The binder covers a patch of β-strands and neighboring loops on surface protein PspC from Neobacillus vireti, where exposed tryptophan and tyrosine rings lie among glutamines and lysines. The target sequence may represent a single domain, and the binder is a helical minibinder of 74 residues. All structures and binding effects described here come from computation, not measurement.

Target: MLENAWVQDKNVWYYLDKSGKMLENGWVQYKNAWYYLGKSGKMLENSWVQYKNKWYYLKNDGTMAVNTTVQGYKVGADGAWIK

Starting binder: DVDVEELAAALASGGEASVEETREIVERAAPYFTRRERRRIRRAFRRFRREGGIDVERLQQDLVPIFLSAAARQ

Predicted starting complex, target first:
Amino acid sequence: MLENAWVQDKNVWYYLDKSGKMLENGWVQYKNAWYYLGKSGKMLENSWVQYKNKWYYLKNDGTMAVNTTVQGYKVGADGAWIK
Amino acid sequence: DVDVEELAAALASGGEASVEETREIVERAAPYFTRRERRRIRRAFRRFRREGGIDVERLQQDLVPIFLSAAARQ
């Protein structure tokens, strides 16, 4: 039924892959921005996440921060924290 | 030996964690914080209580950057 789609439930976003399965602990690229779905499938926002030994920040709108400074921490073009 | 970055990861991943578990994680990392960082931690807990003591995920996310700062020095 629903596949490759964002679904909102009680103001929380989730992503369903092409098989209709909720994505967990993974990235999705949408309209040239990256988003991260956490352990429960919830889209992260205003949050740090560690993925494959690197740290990333998901902004208020859910997009990964790139080439900027977040709370004093610089992130590069790939979104990874530059220690 | 305490790996502060691993503790930061636990905070970042633990949407179902309790306040008590969060406090325990802070205690384990305590020797590695500066005085300024300890003050920021107290402020985060104070905000959590002021807002009703409910949003543990927000509390944990407020703590992550503090832990990352300490981890970078380790």

Two binder helices meet this surface. On helix 1, Glu5, Ala8, Ala9 and Ala12 gather around the target's Trp55. On helix 4, Gln61, Val64, Pro65, Leu68 and Ala72 reach across the target's Ser47, Trp48, Trp55, Tyr73 and Trp81. Each trial is compared with the working design, the best so far, which is initially the starting binder.

## Trial 1: G14E

G14E ranks far worse. The binder's Gly14 lies in a loop without lasting target contact, and the variant cannot be placed reliably on the target. Contacts do not explain the loss, and glycine stays.

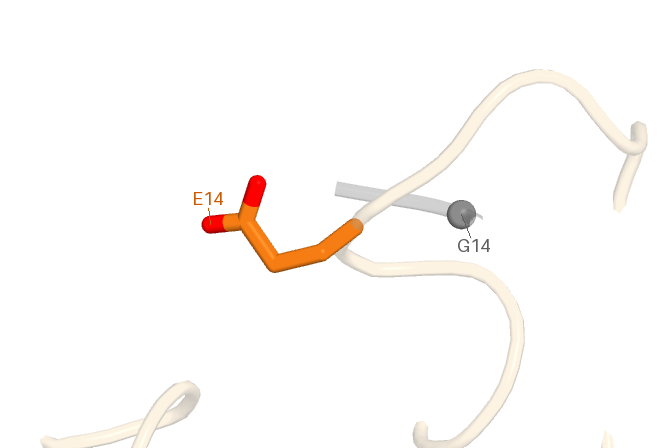
G14E overlaid on the earlier pose, with the old side chain gray and the new one orange; target residues, blue in close-ups, are too distant to appear. In every panel, a dashed line is a polar contact in that particular model; the text goes by what most predictions agree on, which may be fewer bonds.

## Trial 2: E24R

E24R is predicted to weaken binding greatly. Glu24, on binder helix 2, makes no persistent contact with the target, yet reversing its charge leaves the binding mode uncertain. Any effect is presumably indirect, and the edit is dropped.

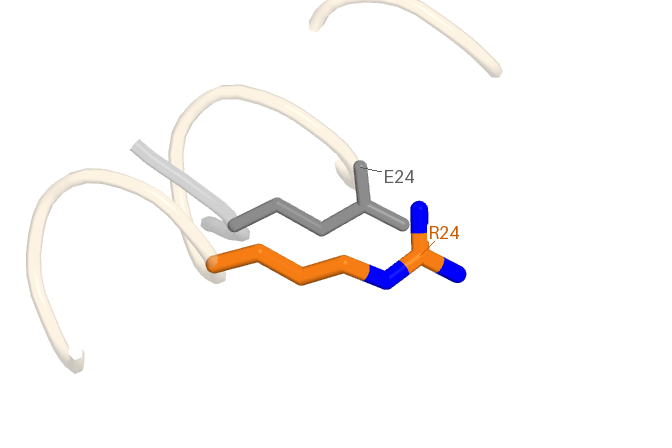
E24R overlaid on the earlier pose, with no target residue near enough to draw.

## Trial 3: A12Y and V64F

With A12Y and V64F together, predicted binding is much weaker. The binder's Ala12 and Val64 both rest against target Trp55, and the valine also meets Trp48. Two added rings may crowd this close fit, since no dependable pose emerges. Neither edit can be blamed separately, and both are discarded.

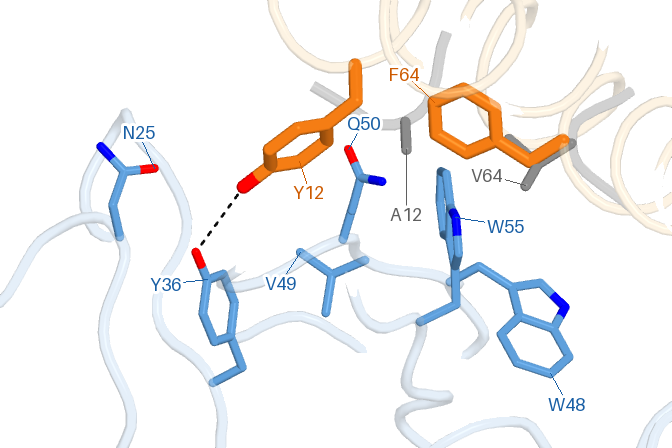
A12Y and V64F beside target Asn25, Tyr36, Trp48, Val49, Gln50 and Trp55.

## Trial 4: V64P

V64P is expected to reduce affinity sharply. Valine lies against the target's Trp48 and Trp55, whereas the proline variant has no well-defined placement. Proline lacks the amide hydrogen needed for a helical hydrogen bond and probably distorts helix 4. Valine remains.

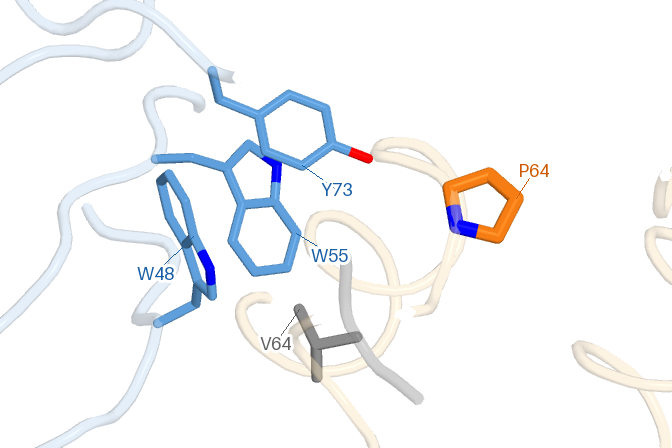
V64P superimposed on the earlier pose, with target Trp48, Trp55 and Tyr73.

## Trial 5: L68V and S69Y

The pair L68V and S69Y ranks far worse. On binder helix 4, Leu68 spans the target's Trp48, Trp55 and Trp81, while its neighbor Ser69 only grazes target Tyr73. Valine may be too short or tyrosine too bulky, but the modelled complex is too uncertain to say. Neither edit is kept.

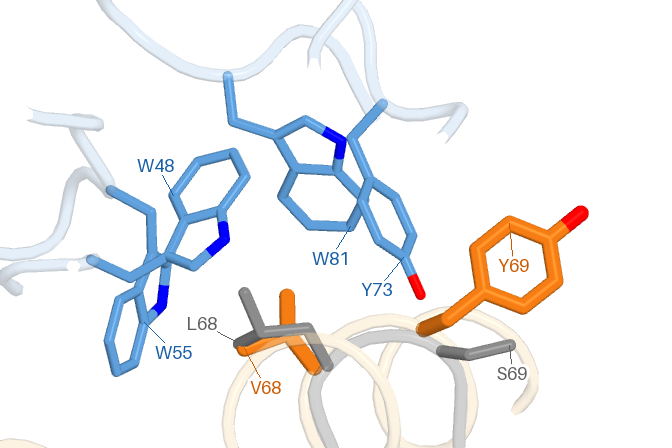
L68V and S69Y among target Trp48, Trp55, Tyr73 and Trp81.

## Trial 6: S13N

S13N is predicted to strengthen binding. At the end of binder helix 1, serine brushes the target's Lys39, and asparagine lightly touches Val49 as well. Packing against target Tyr73 also passes from the binder's Pro65 to its Leu68, so the gain may reflect a subtle reseating of the binder. Asn13 enters the working design.

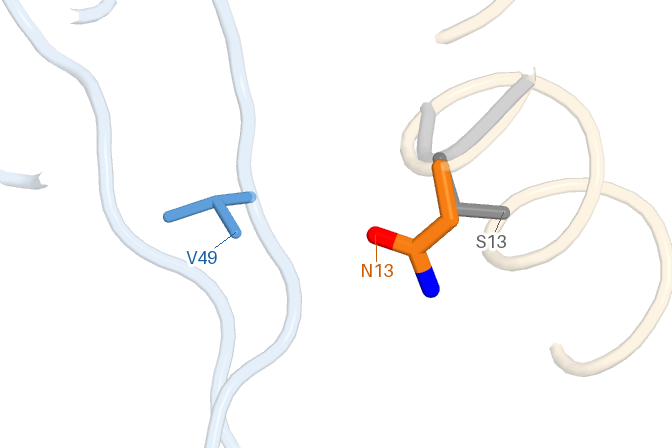
S13N next to target Val49.

## Trial 7: G14E

Made beside Asn13, G14E ranks worse. Where glycine had no stable partner, glutamate lies against target Gly38 and hydrogen-bonds to the backbone of Lys39 and Ser40, as well as to the Ser40 side chain. These bonds may not repay the cost of taking water from a carboxylate or restricting the loop. Glycine is retained.

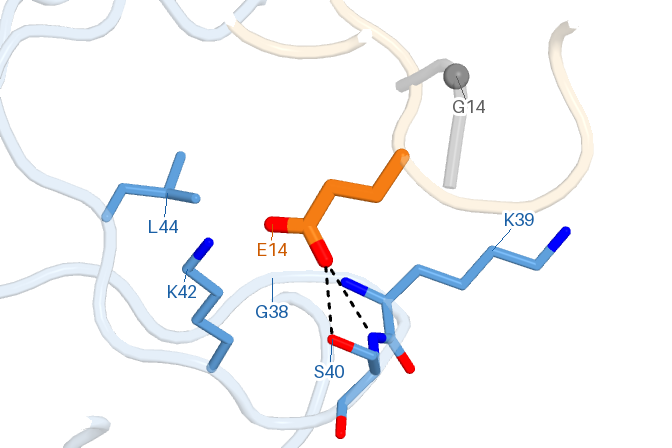
G14E with target Gly38, Lys39, Ser40, Lys42 and Leu44.

## Trial 8: E5R and N13G

The variant carrying E5R and N13G is predicted to bind far more weakly. The binder's Glu5 hydrogen-bonds to target Gln50 and Trp55, leans on that tryptophan and forms a salt bridge with Lys83. Arginine could repel the lysine, while glycine removes the light contacts of binder Asn13 and may loosen helix 1. No credible pose results, and both edits are rejected with their effects unresolved.

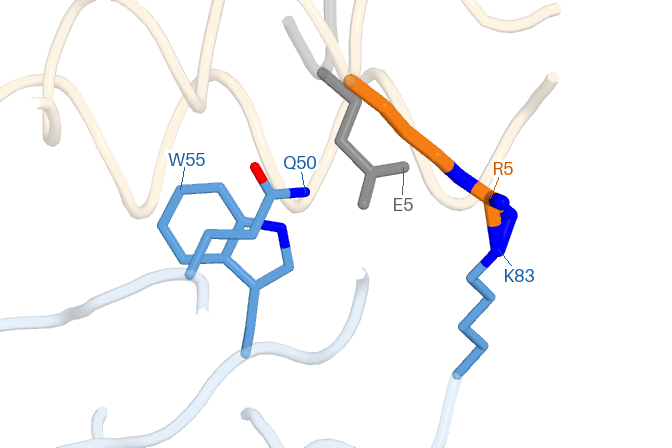
E5R near target Gln50, Trp55 and Lys83.

## Trial 9: L68I

L68I is expected to reduce affinity greatly. Isoleucine meets the same target rings as leucine (Trp48, Trp55, Tyr73 and Trp81), and binder Gln61 even gains a hydrogen bond to target Ser47. The contacts thus offer no explanation, although branching nearer the backbone may suit the helix or the rings less well. Leucine stays.

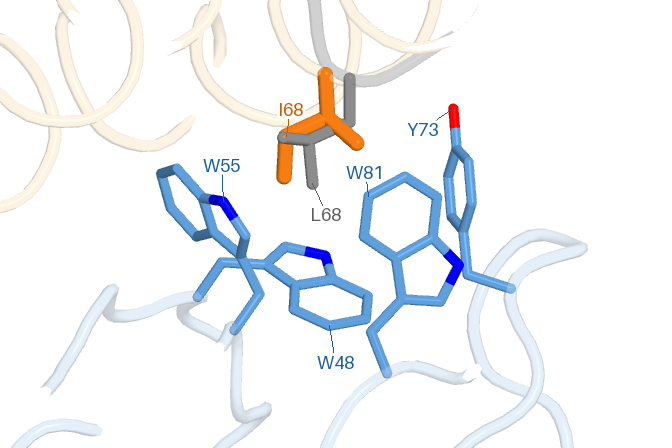
L68I amid target Trp48, Trp55, Tyr73 and Trp81.

## Trial 10: A8M and L68W

Combining A8M with L68W makes predicted binding much weaker. The binder's Ala8 and Leu68 approach target Trp55 from different helices, and enlarging both leaves no trustworthy arrangement of the complex. Crowding is plausible, but cannot be assigned to either edit alone. The working design is unchanged.

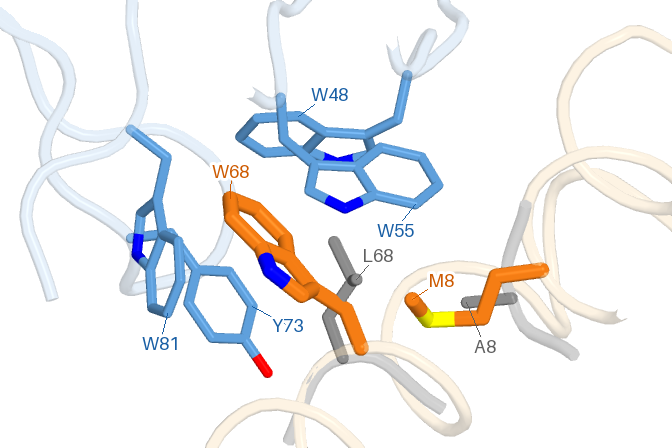
A8M and L68W with target Trp48, Trp55, Tyr73 and Trp81.

## Trial 11: L68F

L68F ranks far worse. Phenylalanine keeps leucine's aromatic partners, but binder Gln61 loses its hold on target Ser47 and the Trp48 backbone, and binder Val64 parts from target Trp55. The larger ring seems to be accommodated at the expense of contacts earlier in helix 4. It is not adopted.

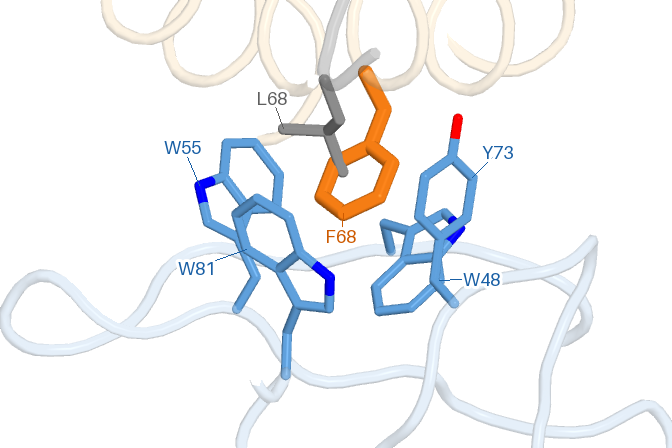
L68F beside target Trp48, Trp55, Tyr73 and Trp81.

## Trial 12: R49E and A72T

Together, R49E and A72T are expected to enhance affinity. Position 49, on binder helix 3, has no sustained target contact with either charge. On helix 4, threonine rests against target Trp81, as alanine did. It may cover the ring more fully, or the added negative charge may suit a lysine-rich target. The trial cannot separate these possibilities, and both edits are carried forward.

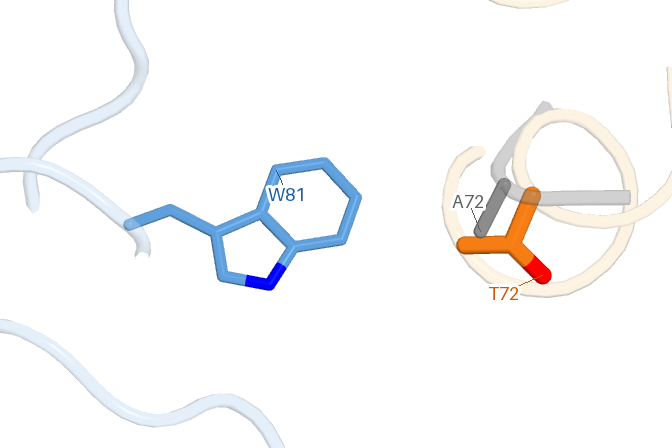
A72T next to target Trp81.

## Trial 13: G14E

In the updated working design, G14E leaves predicted binding essentially unchanged. Unlike glycine, glutamate just reaches target Lys39, and binder Asn13 gains a hydrogen bond to the backbone of target Gln50. The cost of this edit appears to depend on the rest of the sequence. Without a gain, glycine stays.

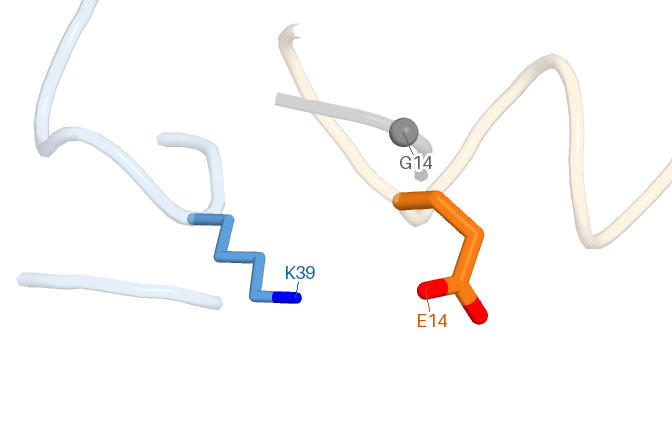
G14E near target Lys39.

## Trial 14: E5D and A12K

E5D with A12K is predicted to weaken binding severely. Both original binder residues lie against target Trp55, and the glutamate also pairs with Lys83. The variant finds no convincing position: aspartate may fall short, and lysine may fit poorly where a methyl group met the ring. Both edits are set aside.

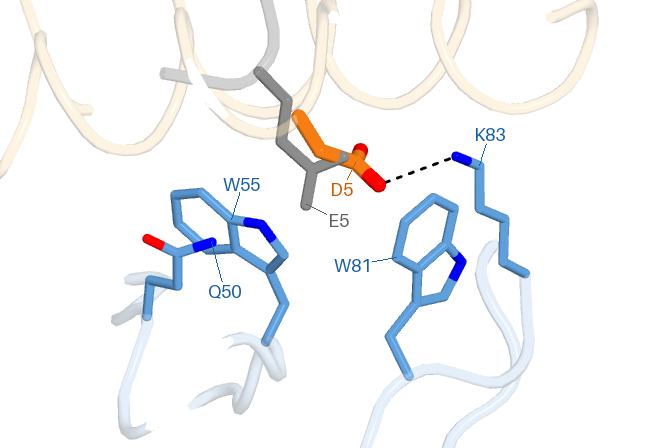
E5D with target Gln50, Trp55, Trp81 and Lys83.

## Trial 15: Q61E and P65K

Q61E and P65K jointly rank far worse. Binder Gln61 sits against target Ser47 and hydrogen-bonds to the Trp48 backbone, while binder Pro65 meets target Gln71 and bonds through its own backbone to Tyr73. With both positions charged, the pose becomes doubtful. Losing glutamine's donor group or proline's compact shape could be responsible, and neither edit is retained.

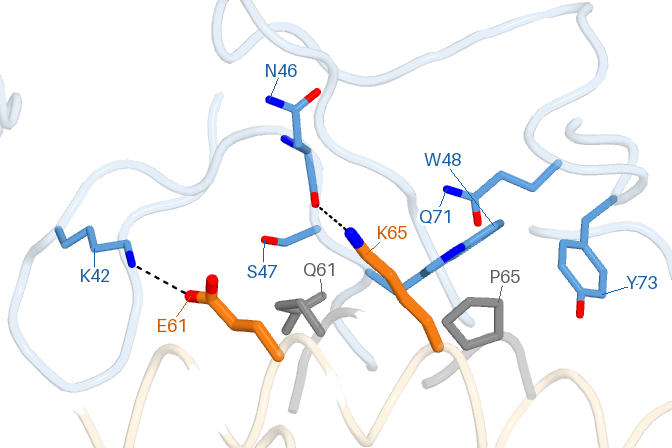
Q61E and P65K with target Lys42, Asn46, Ser47, Trp48, Gln71 and Tyr73.

## Trial 16: E5D

With E5D alone, the design is predicted to bind much more weakly. Aspartate keeps the hydrogen bond to target Trp55 and adds one to Gln50, but loses the packing against Trp55 and the salt bridge to Lys83. Glutamate's extra methylene probably supplies both reach and nonpolar surface, and glutamate remains.

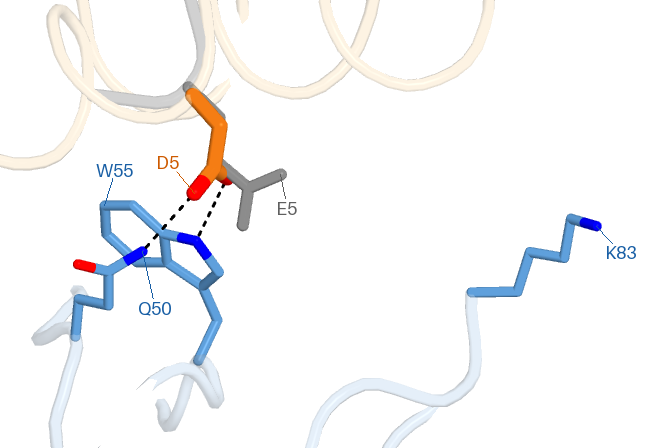
E5D beside target Gln50, Trp55 and Lys83.

## Trial 17: A9E

A9E ranks worse. On helix 1, glutamate lies against target Gln50 and Trp55 just as alanine does, and binder Asn13 gains a hydrogen bond to the Gln50 backbone. The new carboxylate finds no bonding partner on the target, so partial burial may be its cost. Alanine is kept.

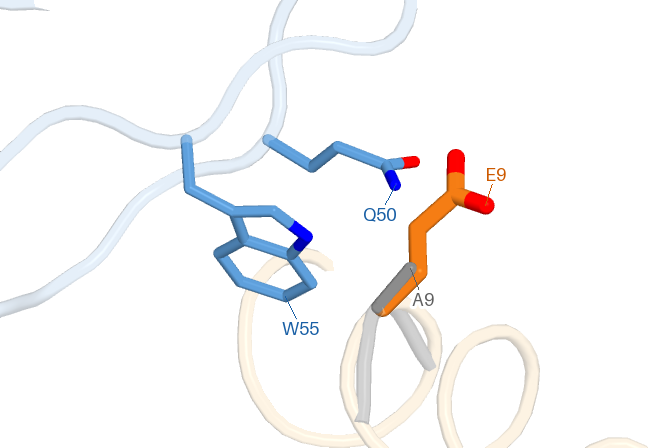
A9E with target Gln50 and Trp55.

## The final design

The best design overall carries S13N, R49E and A72T. It ranks far better than the start, and its interface is predicted with confidence.

Final binder: DVDVEELAAALANGGEASVEETREIVERAAPYFTRRERRRIRRAFRRFEREGGIDVERLQQDLVPIFLSAATRQ

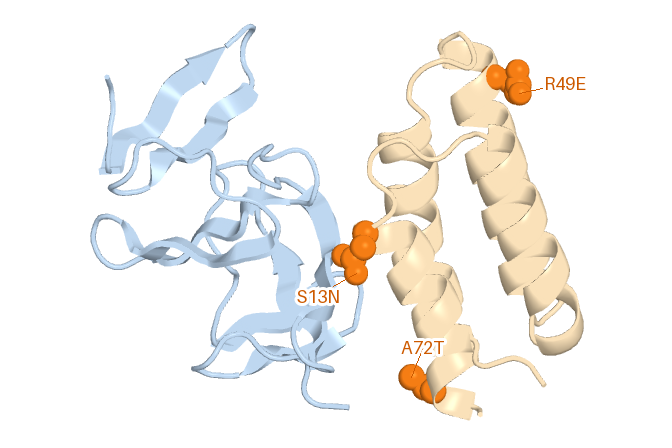
The whole final complex, with the target pale blue, the binder pale orange and side chains that differ from the start shown as orange spheres.

## What the target asks of a binder

On helix 1, the predictions favor alanines at binder positions 8, 9 and 12, close against target Trp55, and glutamate at 5, long enough to engage both that ring and Lys83. Asparagine is preferred to serine at 13.

On helix 4, they favor valine at 64 and leucine at 68 over target Trp48 and Trp55, with the leucine also reaching Tyr73. Binder Gln61 hydrogen-bonds to the target's Trp48 backbone, the backbones of binder Pro65 and Ser69 bond to target Tyr73, and binder Glu57, never edited, pairs with target Lys42. Threonine at 72, against target Trp81, is supported only jointly with glutamate at 49.

The predictions argue against shortening binder Glu5, placing proline at 64, exchanging Leu68 for isoleucine or phenylalanine, and adding bulk or charge where the helices meet the rings. Away from the central contacts, they disfavor arginine at 24 and find no benefit in glutamate at 14. Above all, they favor side chains whose length and shape fit the aromatic surface over those that merely add contacts.